Engineer: The target is a universal stress protein from Pseudomonadota: MADKKPDSPSHEPPRGPILVPVDFSAHSEAALLLASDFADGLGCKLAVLHVVHDPQNMPGYYARMAGKKTLTRMADIAGEMLDEFMAKVQKRHPERHALHKAEVLLVKGIPVTRILQVVEKEKASMVVMGSKGATGLRHLLLGSVAEQVLGLAKLPVTIVKEQPKY

The starting nanobody, numbered sequentially along its chain, is: QVQLQESGGGLVQAGGSLRLSCAASGRPLIFLTTGWYRQAPGKERELVATISPVGSTKYADSVRGRFTIARDNAKNTVYLQMNSLNPEDTAVYYCNAEALTKLEGKRPEYWGQGTQVTVSS

Backbone model:
Amino acid sequence: MADKKPDSPSHEPPRGPILVPVDFSAHSEAALLLASDFADGLGCKLAVLHVVHDPQNMPGYYARMAGKKTLTRMADIAGEMLDEFMAKVQKRHPERHALHKAEVLLVKGIPVTRILQVVEKEKASMVVMGSKGATGLRHLLLGSVAEQVLGLAKLPVTIVKEQPKY
Amino acid sequence: QVQLQESGGGLVQAGGSLRLSCAASGRPLIFLTTGWYRQAPGKERELVATISPVGSTKYADSVRGRFTIARDNAKNTVYLQMNSLNPEDTAVYYCNAEALTKLEGKRPEYWGQGTQVTVSS
């Protein structure tokens, strides 16, 4: 009985990380938490991404940091905001293993473009993202970034439409 | 920009204790992974201890049980308590802080100037 010729499928390459674009909103935090559950359950890594907008269009949510004595570059400010965001979420959720091992990425550019580029670079297996910001838009509308990613991406995309109760 | 200033080094007899301090400015250390590295003459710089933003600690095997890292958030300072020192602990000790976020693939990190610890036999 020496019928052991098949290749061993038990040594597959690791599943690519789940990519989570965030904009520091409660919706993006909800997406991050759901993605961390998926990553823990699937045995894959988590990659958290923020895309810093064009410097010529400095968004208002960065302005709260710019009141310091010297204005730093938008990317430096966004990096500090992302560090703070992640540290706070990790502290509130000590049990979420993938969350504490997450890669935390900051890139500059147009959100849709850079999200899709990072998907390819990181060989992501899934994107998990919020449907939109906290504007309370009509129940049938997606934010423009989510809508475009959903239409252009060639991998599974999960849209998180409301803040989960935990 | 983060600036790190070490203090507390010096000469101590074997079996003695020292406490190193690393005061930070520019950013709260509670959002950075901070820690201590050391470099003895002719050797590569090696990790001694780290503390993460959430307070998780890691120690090199050679110092486990003898050294304790702690962070005082109000003073924005990280400490290394070194007990039961031996001559092999003689080195320049450097404070390090590292951001969580990689900007375009590179993780910002910051180093102090180092403080000498000498343990006499």

Analyst: Every structure and binding outcome here is a computed prediction, not a measurement.

Engineer: Take L100V. The binder's Leu100, in CDR3, rests against the target's Met86 and Val104, with a backbone hydrogen bond to Asp83. Is this variant predicted to improve on the starting design?

Analyst: No, it is a step backward. Valine only grazes the target's Asp83 and Val104, and the binder's Val54 comes away from the target's Gln90 and Lys91. The shorter side chain probably cannot span the space between the target's helix and strand. The starting design remains the incumbent.

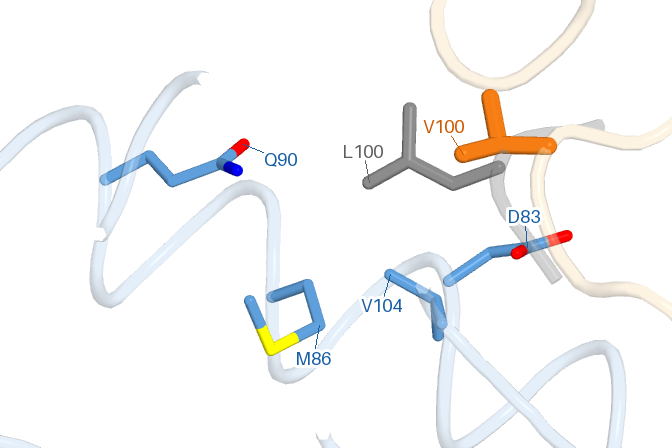
L100V near the target's Asp83, Met86 and Val104, with the old side chain gray, the new one orange and target residues blue. The close-ups each come from a single predicted structure, whose polar contacts are dashed; the text follows the consensus of the predictions, so the two can differ.

Engineer: L103I+R107Y changes the binder's CDR3, where Leu103 contacts the target's Ala75 and Leu106, and Arg107 brushes the target's Glu103. How does it stack up against the incumbent in predicted binding?

Analyst: Behind it, so neither mutation stays. Isoleucine keeps the target's Leu106 but loses Ala75, while tyrosine only skims Glu103. The binder's Val54 again leaves the helix. Poorer reach at position 103 may matter, but the two effects cannot be separated.

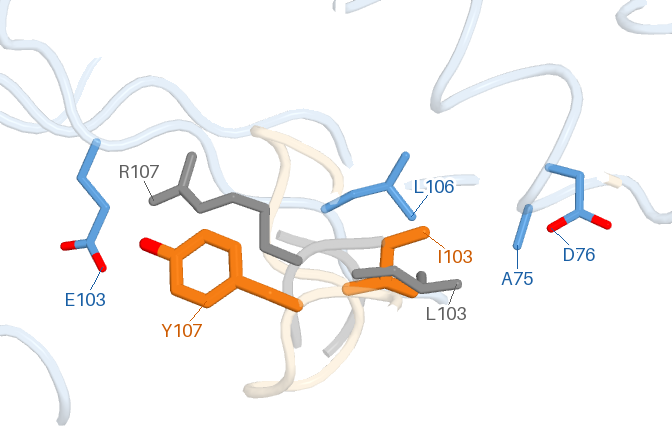
L103I+R107Y with the target's Ala75, Glu103 and Leu106.

Engineer: Consider R27Y+K102F. The binder's Arg27, in CDR1, lies against the target's Glu80 and forms a salt bridge with Asp83. Its Lys102, in CDR3, bridges to the target's Glu103, touches Leu105 and makes backbone hydrogen bonds with Val104 and Leu106. Would this hurt the modelled grip?

Analyst: Yes, severely, and the pair is dropped. The binder has no reliable placement, so there are no new contacts to read. Removing two positive charges that face acidic residues is a plausible cause, though neither mutation is isolated.

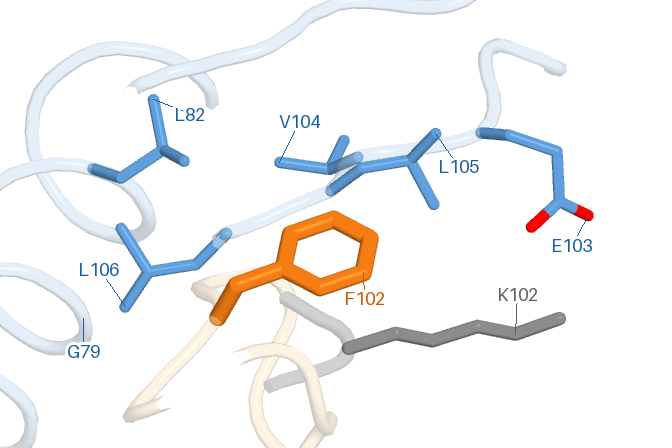
K102F, laid onto the earlier design's pose, beside the target's Glu103, Val104, Leu105 and Leu106.

Engineer: R107N alone replaces the binder's arginine that brushes the target's Glu103. Following that, how does predicted binding compare with the incumbent's?

Analyst: It is far worse, and the binding position becomes uncertain. So light a contact does not explain that. Arginine might supply longer-range attraction or support the loop's shape, and it stays.

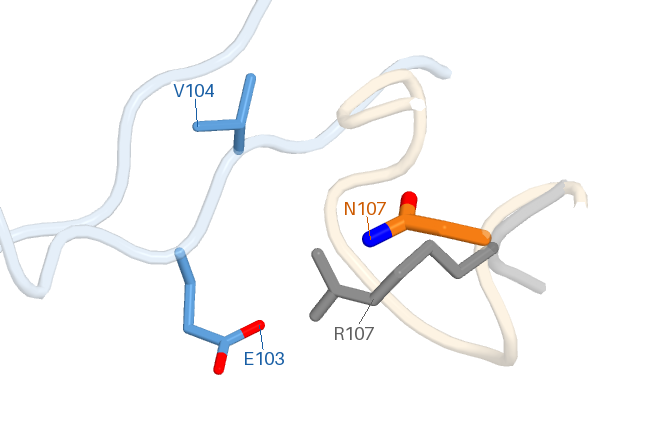
R107N, laid onto the earlier design's pose, near the target's Glu103 and Val104.

Engineer: In CDR3, the binder's Thr101 touches the target's Leu82, Val104 and Leu106, and hydrogen bonds to Asp83 through both backbone and side chain. Is T101I expected to strengthen or weaken the complex?

Analyst: Weaken it greatly, leaving no dependable binding arrangement. Isoleucine gives up the hydroxyl and adds bulk on a branch close to the backbone. That shape may fit badly here, though without contacts this is a guess. Threonine stays.

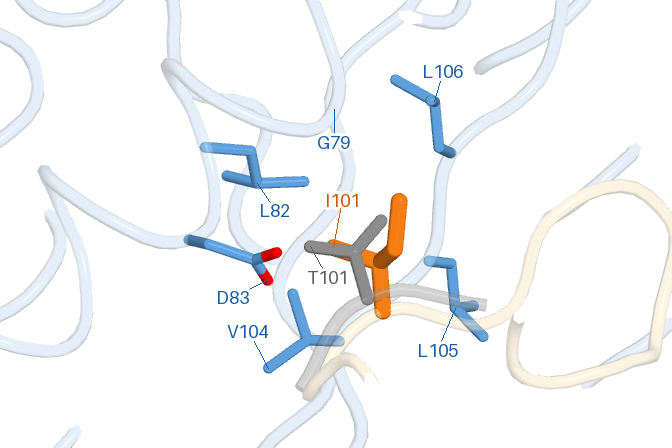
T101I among the target's Leu82, Asp83, Val104 and Leu106.

Engineer: K102H replaces the binder's lysine that pairs with the target's Glu103 and runs along its strand. True or false: predicted affinity rises.

Analyst: False; it falls, and lysine is retained. Histidine keeps the backbone bonds and adds a hydrogen bond to the backbone of the target's Val104, but the Glu103 salt bridge disappears. So does one between the binder's Glu104 and the target's Arg114. A shorter, mostly neutral side chain is probably a poor partner for Glu103.

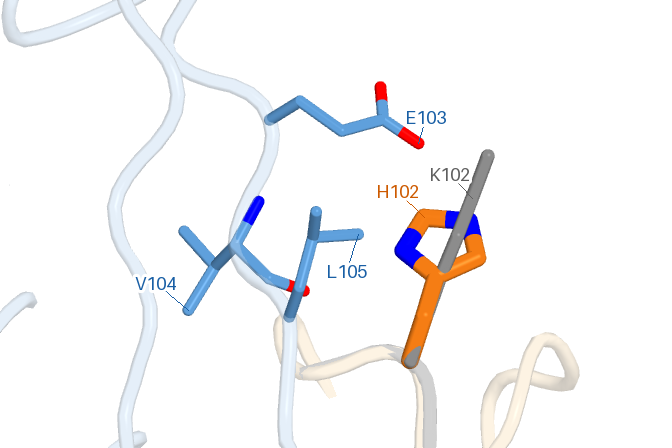
K102H beside the target's Glu103, Val104 and Leu105.

Engineer: R27S changes the binder's arginine that meets the target's Glu80 and Asp83. Is it a predicted improvement on the incumbent?

Analyst: No, a large step backward, so it is discarded. Serine scarcely reaches the target's Glu80, and the salt bridge is gone. This acidic stretch of helix appears to need a long, positive side chain.

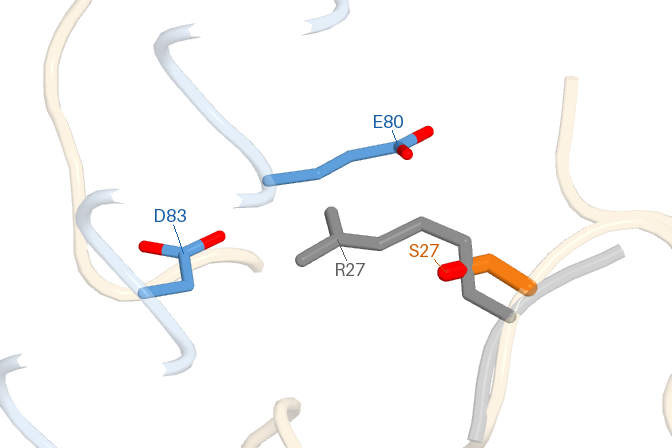
R27S opposite the target's Glu80 and Asp83.

Engineer: L100M returns to the binder's leucine against the target's Met86 and Val104. How does it stack up in predicted binding?

Analyst: Ahead, and it becomes the incumbent. Methionine keeps those contacts and the backbone bond to the target's Asp83, while extending to Gln90. The gain comes despite the binder's Glu104 losing its bridge to the target's Arg114. A longer, flexible chain likely fills the space that valine could not.

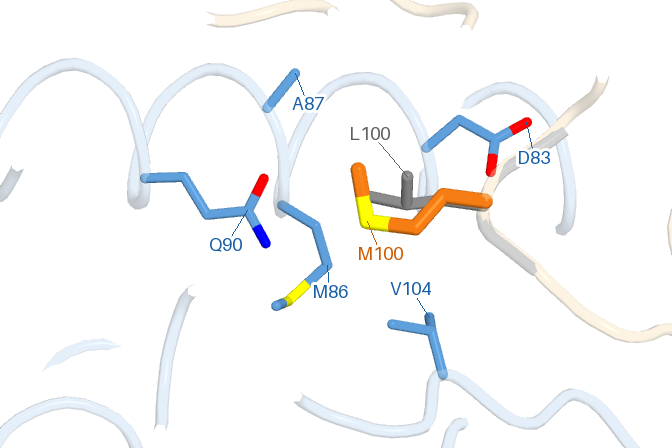
L100M with the target's Asp83, Met86, Gln90 and Val104.

Engineer: On that new incumbent, R27I again replaces the binder's salt bridge partner for the target's Asp83. Would it hurt the modelled grip?

Analyst: Yes, it would weaken it. Isoleucine makes only a glancing contact with the target's Glu80 and no bridge. Hydrophobic bulk seems no substitute for charge and reach, so arginine stays.

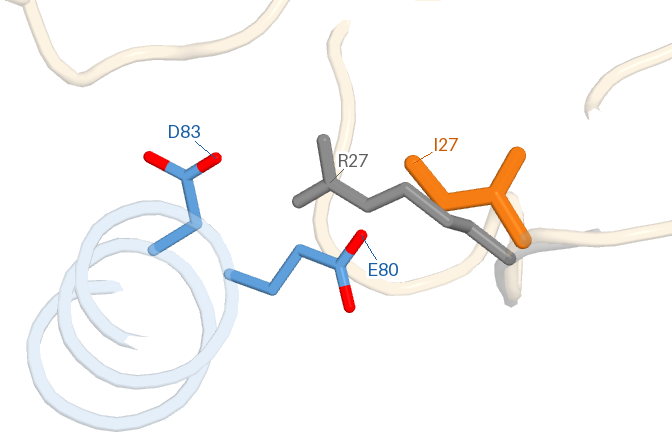
R27I opposite the target's Glu80 and Asp83.

Engineer: T101Y replaces the binder's threonine that hydrogen bonds to the target's Asp83 amid Leu82, Val104 and Leu106. How does predicted binding compare afterward?

Analyst: It is better, and Tyr101 joins Met100 in the incumbent. Tyrosine keeps the backbone bond and the hydrophobic neighbors, and also lies against the target's Gly79 and Asp83. Threonine's side-chain hydrogen bond is therefore dispensable, as is a backbone bond from the binder's Glu104 to the target's Leu106, which also goes. Glycine leaves room on a helix surface, and a flat ring probably exploits it in a way that branched isoleucine cannot.

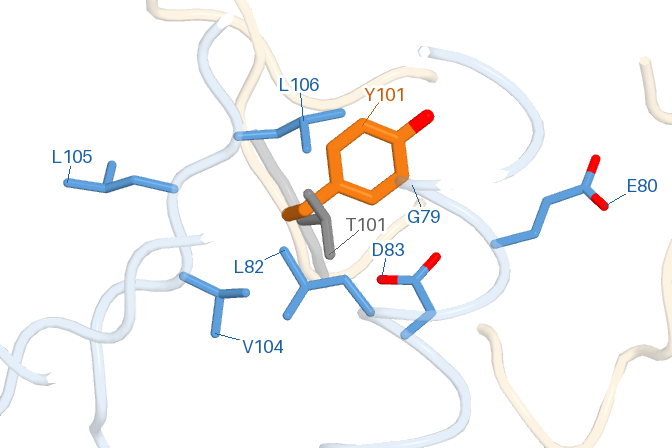
T101Y among the target's Gly79, Leu82, Asp83, Val104 and Leu106.

Engineer: A99N+M100H alters neighbors in the binder's CDR3. Ala99 grazes the target's Asp83, while Met100 bonds to it through the backbone and touches Met86, Ala87, Gln90 and Val104. Is the complex predicted to strengthen or weaken?

Analyst: It weakens sharply, and both are rejected. Asparagine still only grazes the target's Asp83, and histidine keeps just Val104. The binder gains contacts along the strand but loses others on the helix. A rigid, polar ring may suit this space poorly, although asparagine could share the blame.

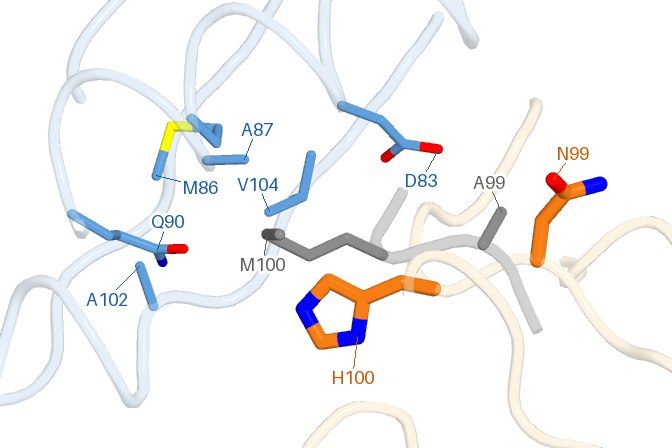
A99N+M100H with the target's Asp83, Met86, Ala87, Gln90 and Val104.

Engineer: Now I30A+L103Y. The binder's Ile30, in CDR1, has no consistent target contact, and its Leu103 currently touches the target's Leu106 and Lys108. True or false: predicted affinity goes up.

Analyst: True, and both enter the incumbent. Alanine lightly meets the target's Ala87, while tyrosine contacts Ala75 and Leu106, giving up Lys108. The ring may usefully link helix and strand, but trimming position 30 could also help, so neither earns sole credit.

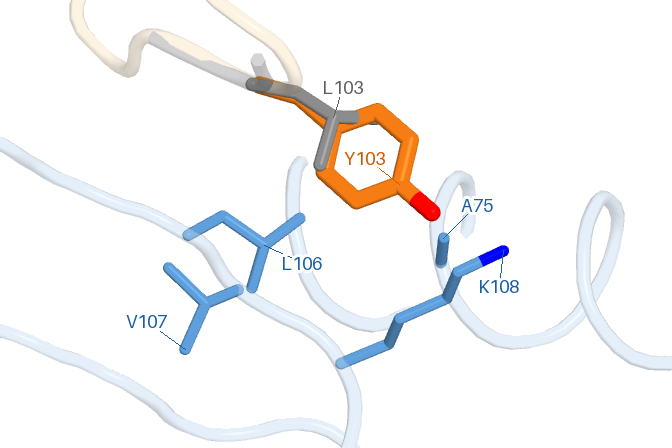
L103Y near the target's Ala75, Leu106 and Lys108.

Engineer: The binder's Val54, in CDR2, sits against the target's Gln90 and Lys91. Is V54L predicted to be an improvement?

Analyst: No, it is a step backward, so valine remains. Leucine keeps those contacts and also reaches the target's His100. The contacts do not explain the decline; touching more of the target is no guarantee of better predicted binding.

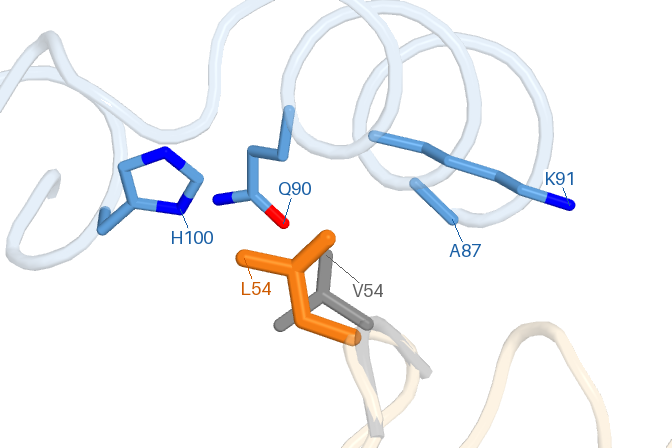
V54L beside the target's Gln90, Lys91 and His100.

Engineer: Y103M replaces the binder's tyrosine on the target's Ala75 and Leu106. Where does it stand in predicted binding?

Analyst: Roughly level, and the incumbent keeps tyrosine. Methionine touches the same residues, suggesting that nonpolar surface with enough reach matters more here than an aromatic ring.

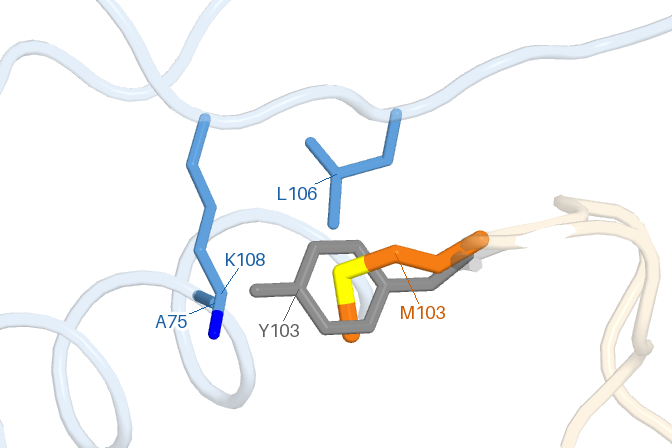
Y103M near the target's Ala75, Leu106 and Lys108.

Engineer: The binder's Leu32, in CDR1, only skims the target's Asp83. Would L32R hurt the modelled grip?

Analyst: Yes, so it is not carried forward. The new arginine forms a salt bridge with the target's Asp83, but the binder's Arg27 loses its own and switches to Glu80. The arginines may compete, disturbing an arrangement that already served Asp83 well.

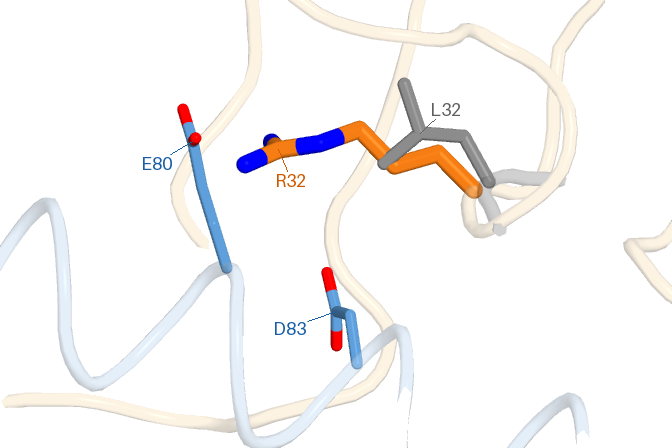
L32R near the target's Glu80 and Asp83.

Engineer: In P53K+Y103H, the binder's Pro53, in CDR2, brushes the target's Ala87, and its Tyr103 covers Ala75 and Leu106. Following these mutations, how does predicted binding compare?

Analyst: It is far worse, and neither is kept. Lysine only grazes the target's Ala87 and Gln90. Histidine touches Leu106 and Lys108 and hydrogen bonds to the Leu106 backbone, but loses Ala75. The binder's Val54 also leaves the helix. Removing proline may unsettle CDR2, or histidine may be too polar; the pairing leaves this open.

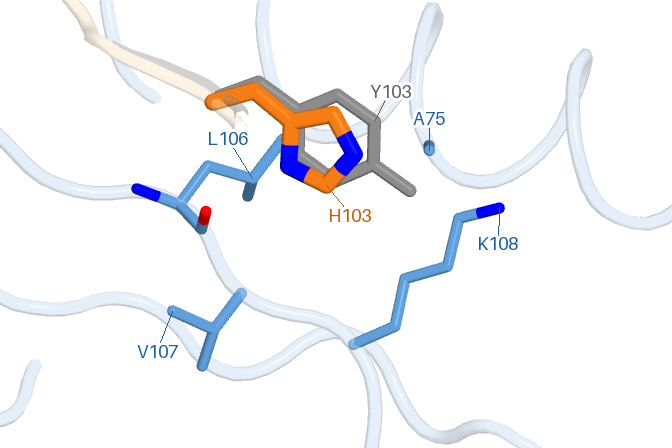
Y103H near the target's Ala75, Leu106 and Lys108.

Engineer: Which design is best overall?

Analyst: The one carrying I30A+L100M+T101Y+L103Y, predicted to bind far better than the start, with a confidently modelled interface: QVQLQESGGGLVQAGGSLRLSCAASGRPLAFLTTGWYRQAPGKERELVATISPVGSTKYADSVRGRFTIARDNAKNTVYLQMNSLNPEDTAVYYCNAEAMYKYEGKRPEYWGQGTQVTVSS

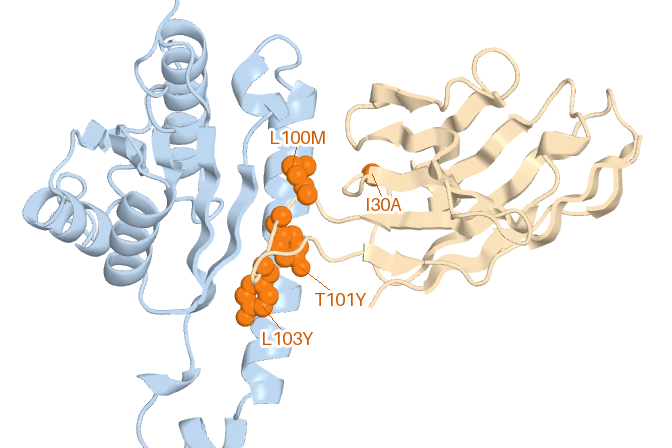
The whole final complex, with the target pale blue, the binder pale orange and side chains that differ from the start as orange spheres.

Engineer: What does this target want from a binder?

Analyst: The predictions favor a CDR3 that pairs its backbone with the target's strand at Val104 and Leu106 and fills the space beside the neighboring helix. On the binder, that means flexible methionine at 100, a flat tyrosine ring at 101 reaching the target's Gly79, and tyrosine or methionine at 103.

They also favor keeping the binder's Arg27 for the target's Asp83 and its Lys102 for the target's Glu103, along with Arg107, whose role is unexplained. The binder's Phe31 and compact Val54 cover the helix from Asp83 to Lys91.

The predictions disfavor valine at binder position 100, isoleucine at 101, leucine at 54, removing those positive charges, and a second arginine competing for the target's Asp83. Histidine at binder position 100 or 103 is also suspect, though each appears only alongside another mutation.